Biochemist: The target is 6,7-dimethyl-8-ribityllumazine synthase: MEHFEKGVVTKAGLNGTGLRVLIVHTRWNLPVVEALVKGTVNTLQAHGVEATNIVIKDVPGAYELPFASQSLLQSAKVPFDACISIGVLIKGSTMHFEYIADATSQGLMRVGLDTRIPVIFGVLTCLTEDQAFERAGLGRGPSKGHNHGEDWAQAAIEMALLNRG

The starting binder is a nanobody, numbered sequentially along its chain: QVQLQESGGGLVQAGGSLRLSCAASGSISSLNRVGWYRQAPGKQRELVAHSLFDVINQYADSVKGRFTISRDNAKNTVYLQMNSLKPEDTAVYYCNAKKFKDGLPEYDYWGQGTQVTVSS

This is the structural model for those sequences.
């Protein structure tokens, strides 16, 4: 099956003006997470999302992303139009990686469905540190990679616009 | 450990401009949040401007359009350009920075402050 795509294909002219976007990011693998957040924020702004409408919060790790995303979306006085939950998991020597990745993935899906606010899965699940660097556009050599935060920002805007009533 | 040193304060006439500088003893590219706070006599310290991840700048309503925060990563310096100054801007201005550490609460760093006085 060759239908797996590395990123989300979005159409030109995607307009994020007026959208409020929540970003929740982890504090592990910080060089990679920081690059992903920067790519996400830069792309949101490039599509018209105002700086005052971007809220950035941090959590200890990926396991905390679903609760924090849901809590922040539900408690917001001014509603968010989308959430981008960002984390980086790199496989270790135990099953810890697989359990956290699965719980986070399923938890974030549920948050979006329960809140009816699009939640973009911005969690890299990598076998090596080099893979994570490449997916943040920090790779060296011919495969510098692509910053996936750019794709997540575009997806957030597209889903927020789709969800407009 | 990061140390912050403010400079550029002073006395200025209303309508004038000042540029504050905050020199960091380490790389500011590793600082997740940098900003400026101010405290007038008898008042609580308030946020003036902050730069998040070097990609987004946010301002207090009272200074929007007049103040601009910026960074120079090569010089490890954060700036606050203050234009159209008003007597109400008189305060001690403090540089602040926050740095994340893997799995721990963020570290919070403060400078000692620089006085800005705007005469009418």
């Amino acid at each position: 099956m060759e239908h797996f795509e590395k990123g989300v294909v979005t159409k030109a002219g995607l307009n994020g003006t007026g959208l409020r976007v929540l970003i929740v990011h982890t504090r592990w693998n910080l060089p990679v997470v920081e690059a992903l957040v920067k790519g996400t924020v830069n792309t949101l702004q490039a599509h018209g999302v105002e700086a005052t409408n971007i809220v950035i919060k941090d959590v200890p790790g990926a396991y905390e992303l679903p609760f924090a995303s849901q809590s922040l979306l539900q408690s917001a006085k001014v509603p968010f139009d989308a959430c981008i939950s960002i984390g980086v998991l790199i496989k270790g020597s135990t099953m810890h990686f697989e359990y956290i990745a699965d719980a986070t993935s399923q938890g974030l899906m549920r948050v979006g469905l329960d809140t009816r606010i699009p939640v973009i899965f911005g969690v890299l699940t990598c076998l090596t540190e080099d893979q994570a660097f490449e997916r943040a556009g920090l790779g060296r050599g011919p495969s510098k990679g692509h910053n996936h935060g750019e794709d997540w920002a575009q997806a957030a805007i597209e889903m927020a616009l789709l969800n407009r009533g | 450990q990061v140390q912050l040193q403010e400079s550029g304060g002073g006395l200025v006439q209303a309508g004038g401009s000042l540029r504050l500088s905050c020199a960091a003893s380490g790389s500011i590219s590793s600082l997740n949040r940098v900003g400026w706070y101010r405290q007038a006599p008898g008042k609580q310290r308030e946020l003036v401007a902050h730069s998040l991840f070097d990609v987004i700048n946010q301002y207090a309503d009272s200074v929007k359009g007049r103040f601009t925060i910026s960074r120079d990563n090569a010089k490890n310096t954060v700036y606050l350009q203050m234009n159209s100054l008003k007597p109400e801007d008189t305060a001690v201005y403090y540089c602040n920075a926050k740095k994340f550490k893997d799995g721990l609460p963020e570290y919070d760093y403060w400078g000692q402050g620089t006085q800005v006085t705007v005469s009418s």

How does it sit?

Structural biologist: All structures and outcomes here are computed, not measured by experiment. In CDR2, binder F53 lies against target H25, E34, V37, K38 and I56, while binder V55 and I56 flank target V41. In CDR3, binder F100, D102 and L104 meet the target's R27 to L30 stretch. In CDR1, binder N32 hydrogen-bonds to target E34, and binder R33 forms a salt bridge with target D58.

Biochemist: With that as the template, is R33K+F53L+Q58N+D102R going to bind worse?

Structural biologist: Yes, it is predicted to, and no reliable pose emerges. The mutations alter the bridge to target D58, the aromatic packing, the hydrogen bonds from binder Q58 to the backbone of target A51 and I54, and the contact with target W28 and L30. No single one can be blamed.

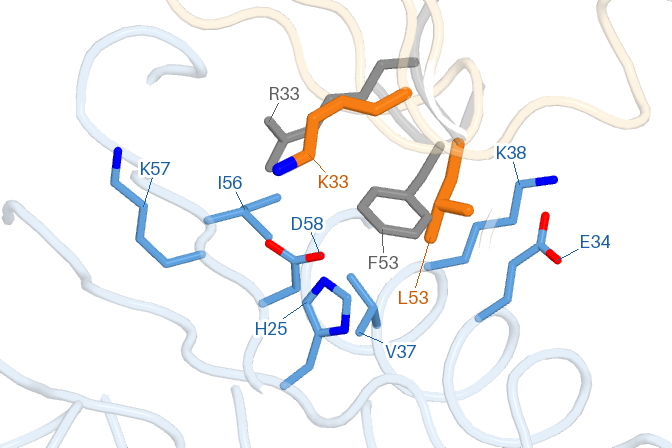
Binder F53L and R33K near target H25, E34, V37, K38, I56 and D58, with old side chains gray, new ones orange and target residues blue. Throughout, dashed lines are the polar contacts of just the one model drawn; the text follows the consensus of the predictions, so the two can differ.

Biochemist: Is P105D a stronger or weaker binder than the template?

Structural biologist: Neither, it is predicted to be about on par. Proline and aspartate both only graze target R27, so the added charge apparently finds no useful partner. The template stays.

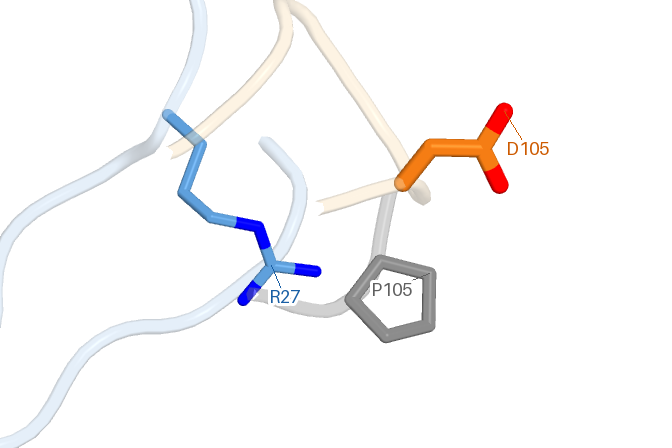
Binder P105D beside target R27.

Biochemist: If I56S were built, would it beat the template?

Structural biologist: Probably not; it is predicted to fall short, with no dependable pose. The binder's isoleucine covers target V41, A51 and I54, and small, polar serine is likely a poor substitute on that hydrophobic patch.

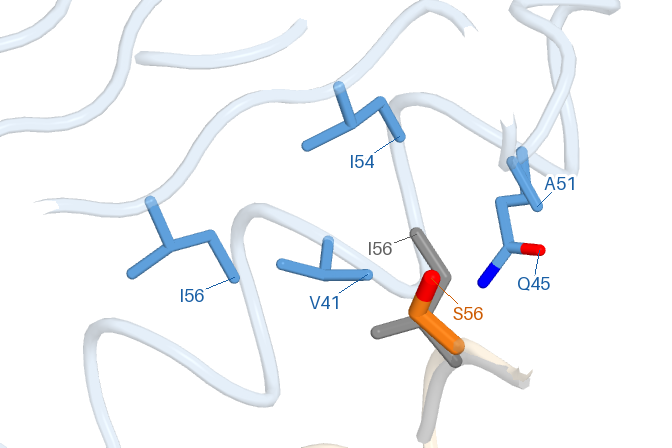
Binder I56S, laid onto the earlier pose, with target V41, Q45, A51, I54 and I56.

Biochemist: Does R33S favour or disfavour binding?

Structural biologist: It is predicted to disfavour it, and the pose becomes uncertain. Serine has neither the reach nor the charge to pair with target D58, which suggests that arginine helps position this template.

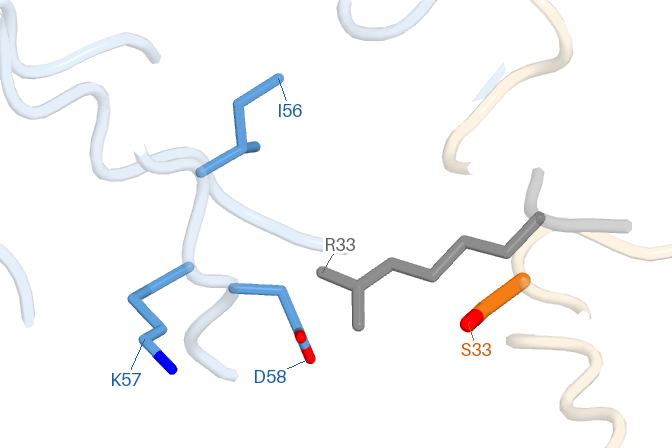
Binder R33S near target I56, K57 and D58.

Biochemist: Is I56L going to bind worse?

Structural biologist: No, far better by prediction, and it becomes the template. Leucine keeps the contacts with target V41, A51 and I54 and also reaches target I56, although binder F53 slips off target K38. Leucine branches farther from the backbone than isoleucine, which probably fits this patch better.

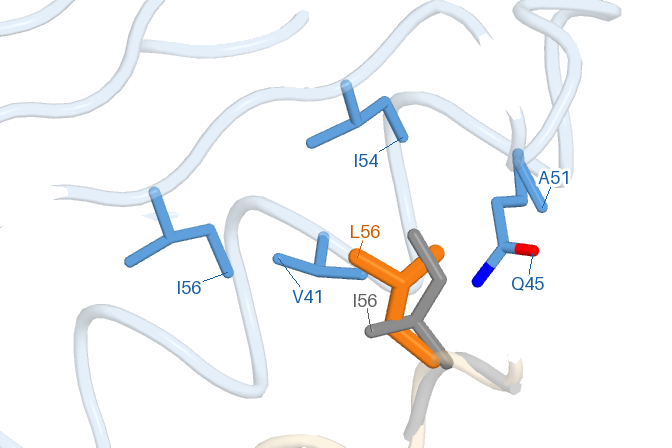
Binder I56L among target V41, Q45, A51, I54 and I56.

Biochemist: Is N32K stronger or weaker than the new template?

Structural biologist: Weaker, in the prediction. Asparagine hydrogen-bonds to target E34, whereas lysine merely rests against it, forming no salt bridge. An opposite charge seems of little use without the right geometry.

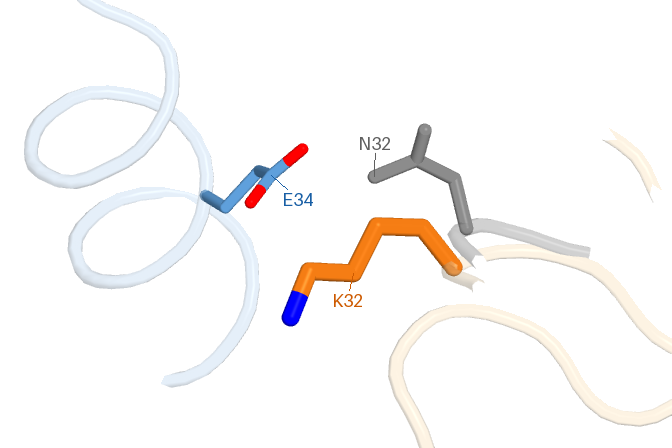
Binder N32K beside target E34.

Biochemist: Would R33H+F53Y+L56H+N57D beat the template?

Structural biologist: Probably not; it is predicted to fall far short, without a credible pose. Binder R33 can no longer bridge to target D58 or bond to the backbone of target I56, and polar histidine replaces the leucine on the hydrophobic patch. Either could hurt, but they cannot be separated from the new hydroxyl at binder 53 or the charge at 57, which hardly touched target A51.

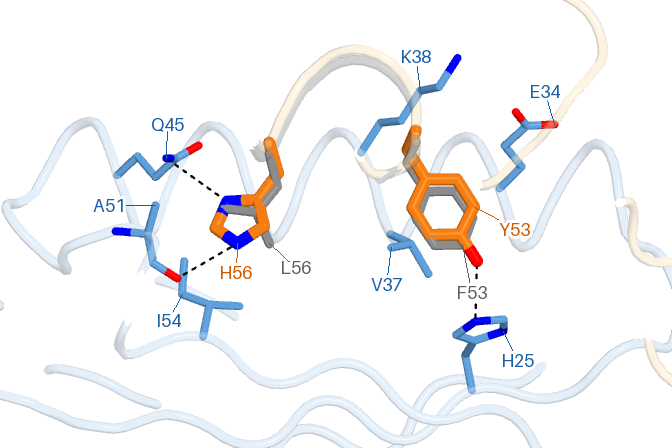
Binder F53Y and L56H with target H25, E34, V37, K38, A51 and I54.

Biochemist: Comment on whether G103A favours binding.

Structural biologist: It is expected to disfavour it. Glycine makes a backbone-to-backbone hydrogen bond with target R27. Alanine still bonds to R27 through its own backbone and adds packing on target W28, while binder F53 regains target K38. Those contacts don't explain the loss; perhaps the loop needs glycine's flexibility.

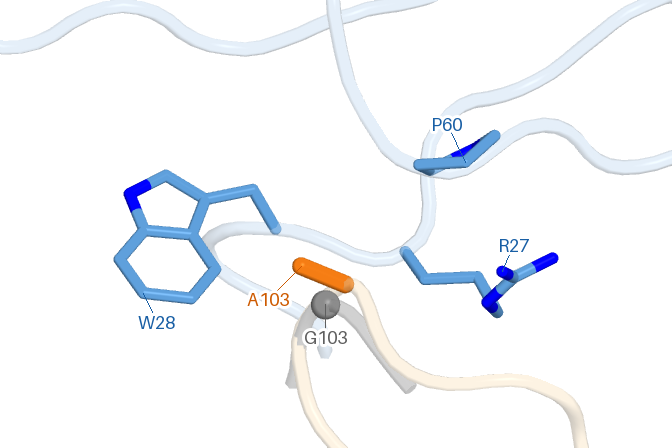
Binder G103A near target R27, W28 and P60.

Biochemist: Is L104Y going to bind worse?

Structural biologist: No, about equally by prediction, so the template stays. Both residues bond to target R27 through their backbone, which may be why the side chain matters little. Binder F53 picks up target K38, and binder D102 bonds to the backbone of target N29, without evident benefit.

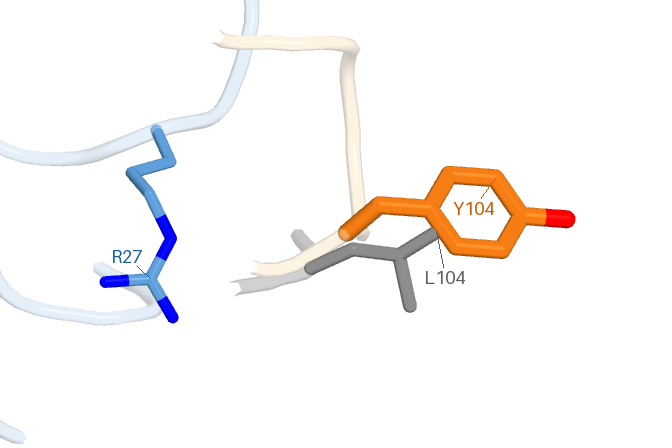
Binder L104Y beside target R27.

Biochemist: Is L56V+K98I+L104I+P105G stronger or weaker?

Structural biologist: Much weaker, as modelled, with no trustworthy pose. Valine may be too short to span the patch from target V41 to I56. But CDR3 changes too, at binder K98, which has no stable contact, and at L104 and P105 beside target R27, so the cause stays open.

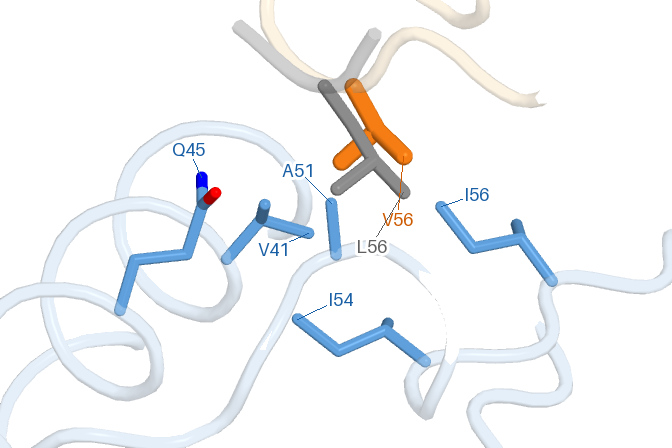
Binder L56V among target V41, Q45, A51, I54 and I56.

Biochemist: Assuming S30R+F53Y+F100L+E106P were built, would it beat the template?

Structural biologist: Most likely yes, the prediction says, and all these mutations carry forward. Binder R30 bridges to target E34, where serine had no lasting contact. Binder Y53 adds a hydrogen bond to target H25 and packs against K38. Binder L100 gives up target H25 but keeps R27, L30 and D58. Binder P106 lies against target R27 and removes a negative charge that sat near target D58. Elsewhere, binder D102 bonds to the backbone of target N29, and binder L52 eases off target I56. Better charge matching is plausible, but the credit belongs to the set.

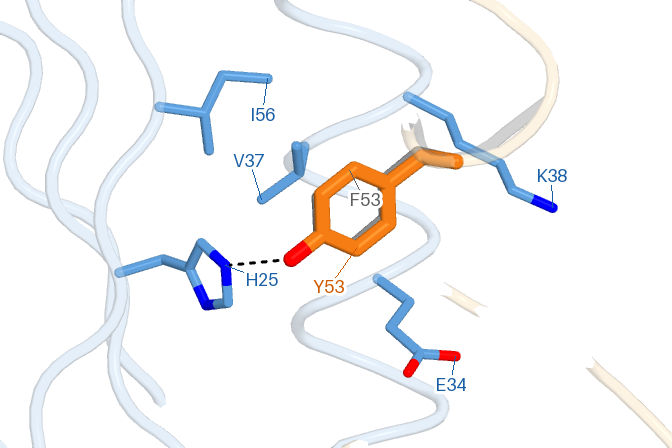
Binder F53Y with target H25, E34, V37, K38 and I56.

Biochemist: Does L52V+Y53F+G103I+L104G favour or disfavour binding?

Structural biologist: It disfavours it in the prediction. Binder 52 still only brushes target I56, while F53 loses that residue and the bond to target H25. Binder 103 and 104 both lose their backbone bonds to target R27, though binder K101 gains one. The bonds from binder N32 to target E34 and from binder D102 to the target backbone also go. A displaced CDR3 may contribute, but no mutation is isolated.

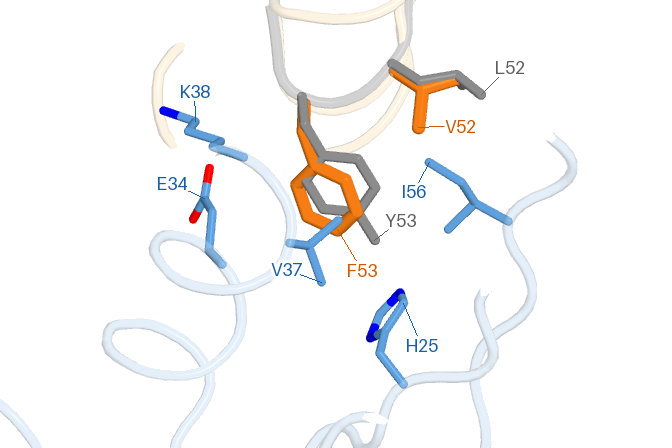
Binder Y53F and L52V with target H25, E34, V37, K38 and I56.

Biochemist: Is Y53F+K101R going to bind worse?

Structural biologist: No, it is predicted to bind better, and it becomes the template. Phenylalanine keeps the tyrosine's packing but drops the hydrogen bond to target H25, so that bond looks dispensable. Binder R101, like the lysine, only skims target R27 and L30, and binder D102 loses its bond to target N29. The contacts don't account for the gain.

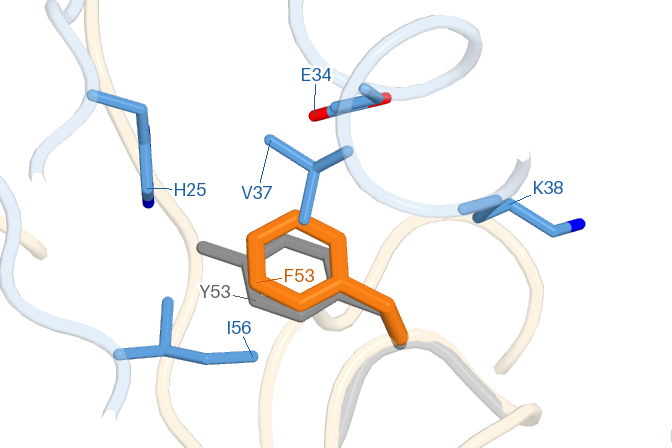
Binder Y53F with target H25, E34, V37, K38 and I56.

Biochemist: Is V55W+D102I stronger or weaker?

Structural biologist: Far weaker, by prediction. Binder V55 packs against target K38, V41 and N42, and its backbone bonds to Q45. Tryptophan shifts toward target V37, losing N42 and Q45. Binder F53 then loses target V37 and I56, and binder L56 loses target I54, so the bulky ring may be prying CDR2 away. Binder I102 adds target L30 to its W28 contact, binder R33 reaches target H25 and binder K64 meets target T52, evidently without compensating. Neither mutation is tested alone.

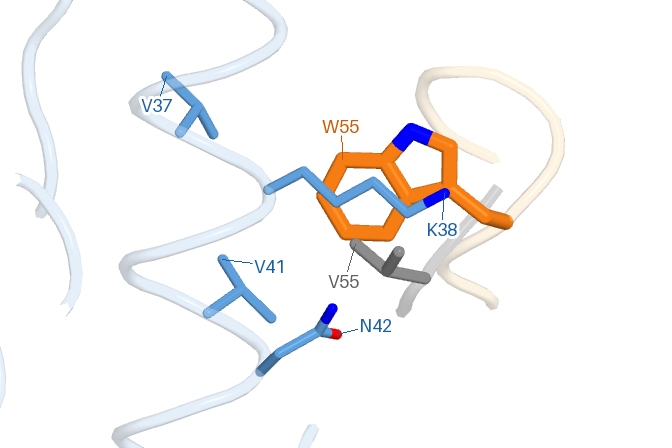
Binder V55W against target V37, K38, V41 and N42.

Biochemist: Would L52F+F53E+R101S+L104I beat the template?

Structural biologist: Probably not; it is expected to fall short. Glutamate at binder 53 keeps only target K38 from the ring's packing and puts a negative charge near target E34, a likely penalty. Binder F52 reaches target V37 and binder R33 bonds to target H25, but binder L56 loses target I56. Contacts at binder 101 and 104 are unchanged.

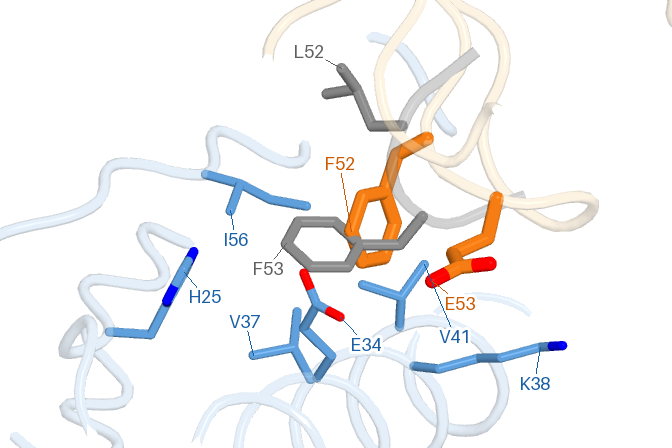
Binder F53E and L52F with target H25, E34, V37, K38, V41 and I56.

Biochemist: Comment on whether L100I favours binding.

Structural biologist: It is computed to disfavour it. Leucine in this template rests on target L30, and isoleucine touches both L30 and R27, so the contacts offer no explanation. Branching next to the backbone may suit this loop poorly.

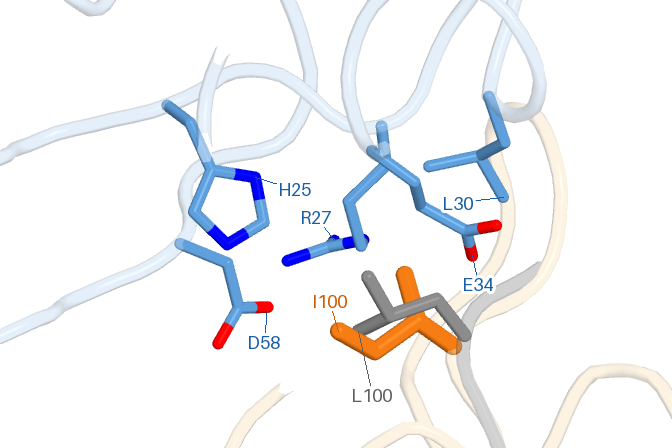
Binder L100I near target H25, R27, L30, E34 and D58.

Biochemist: Is R30N+L52Y+F53M+L56D going to bind worse?

Structural biologist: Yes, far worse by prediction. Binder 30 has no stable contact either way, since R30 no longer holds target E34 in this template. Binder Y52 bonds to target H25, but M53 keeps only target V37 and K38. Binder D56 trades its hydrophobic contacts for bonds to the backbone of target A51, I54 and I56 and a contact with target V55. Binder V55 slides from target K38 and N42 onto leucine's former patch, and binder N32 lets go of target E34. The new hydrogen bonds seemingly cannot repay the lost packing.

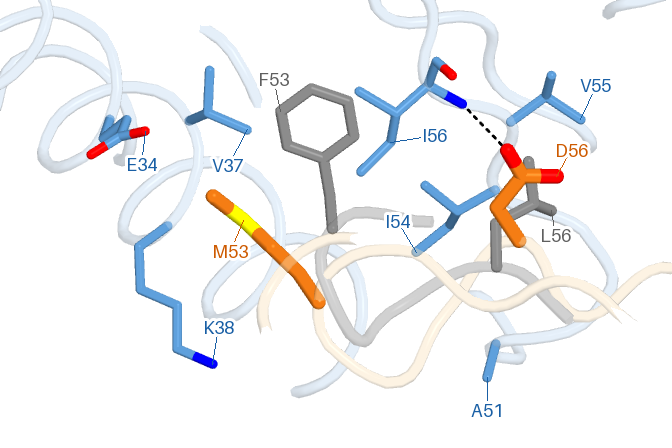
Binder L56D and F53M, with the old binder laid onto the new pose, near target E34, V37, K38, A51, I54, V55 and I56.

Biochemist: Is L56S stronger or weaker?

Structural biologist: Far weaker, as predicted. Serine scarcely touches target V41, Q45 and A51 and leaves target I54 and I56 behind, although binder Q58 now rests against target A51. This lone mutation supports the idea that the patch needs a sizeable hydrophobic side chain.

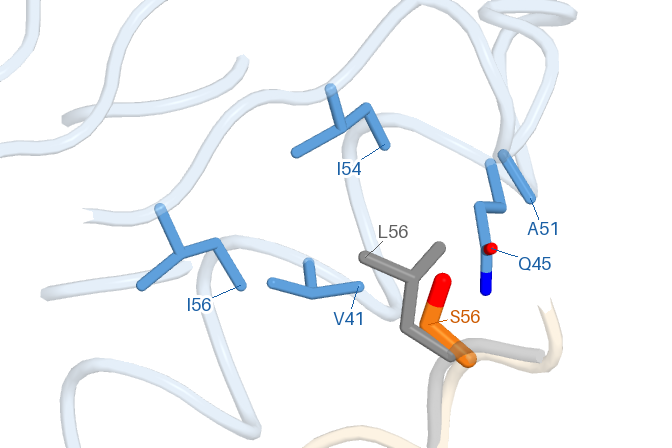
Binder L56S among target V41, Q45, A51, I54 and I56.

Biochemist: Which design is best overall?

Structural biologist: The one carrying S30R+I56L+F100L+K101R+E106P, with binder 53 back at phenylalanine. It has a confidently modelled interface and is predicted to bind far better than the start.

Its sequence is: QVQLQESGGGLVQAGGSLRLSCAASGSISRLNRVGWYRQAPGKQRELVAHSLFDVLNQYADSVKGRFTISRDNAKNTVYLQMNSLKPEDTAVYYCNAKKLRDGLPPYDYWGQGTQVTVSS

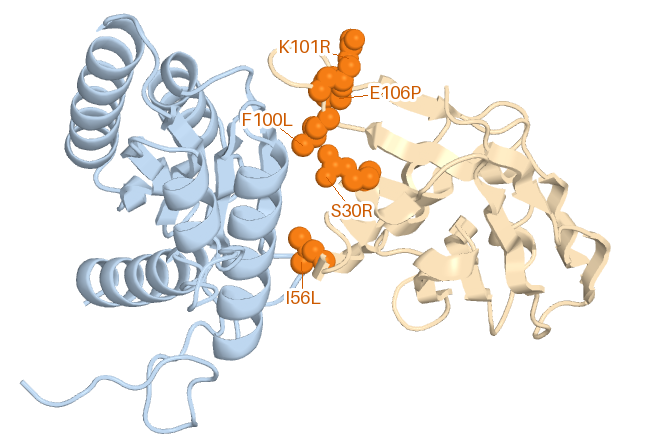
The whole final complex, target pale blue and binder pale orange, with side chains that differ from the start as orange spheres.

Biochemist: What does this target want from a binder?

Structural biologist: The predictions favour a closely fitted hydrophobic CDR2. The clearest preference is leucine at binder 56, covering target V41, A51, I54 and I56. Beside it they favour an aromatic ring at binder 53, between target H25, V37 and I56, and probably a compact valine at binder 55. Binder Q58 adds hydrogen bonds to the target backbone.

In CDR3 they favour glycine at binder 103, leucine over isoleucine at 100, and backbone bonds from 103 and 104 to target R27. The side chains at binder 104 and 105 show some latitude. Around the edge they favour binder N32 bonding to target E34, and a positive partner for target D58, initially binder R33 and finally binder K98.

They argue against small or polar residues at binder 56 and, less certainly because other mutations came along, against bulk at binder 55 or negative charge near target E34. Extra contacts alone do not assure better predicted binding.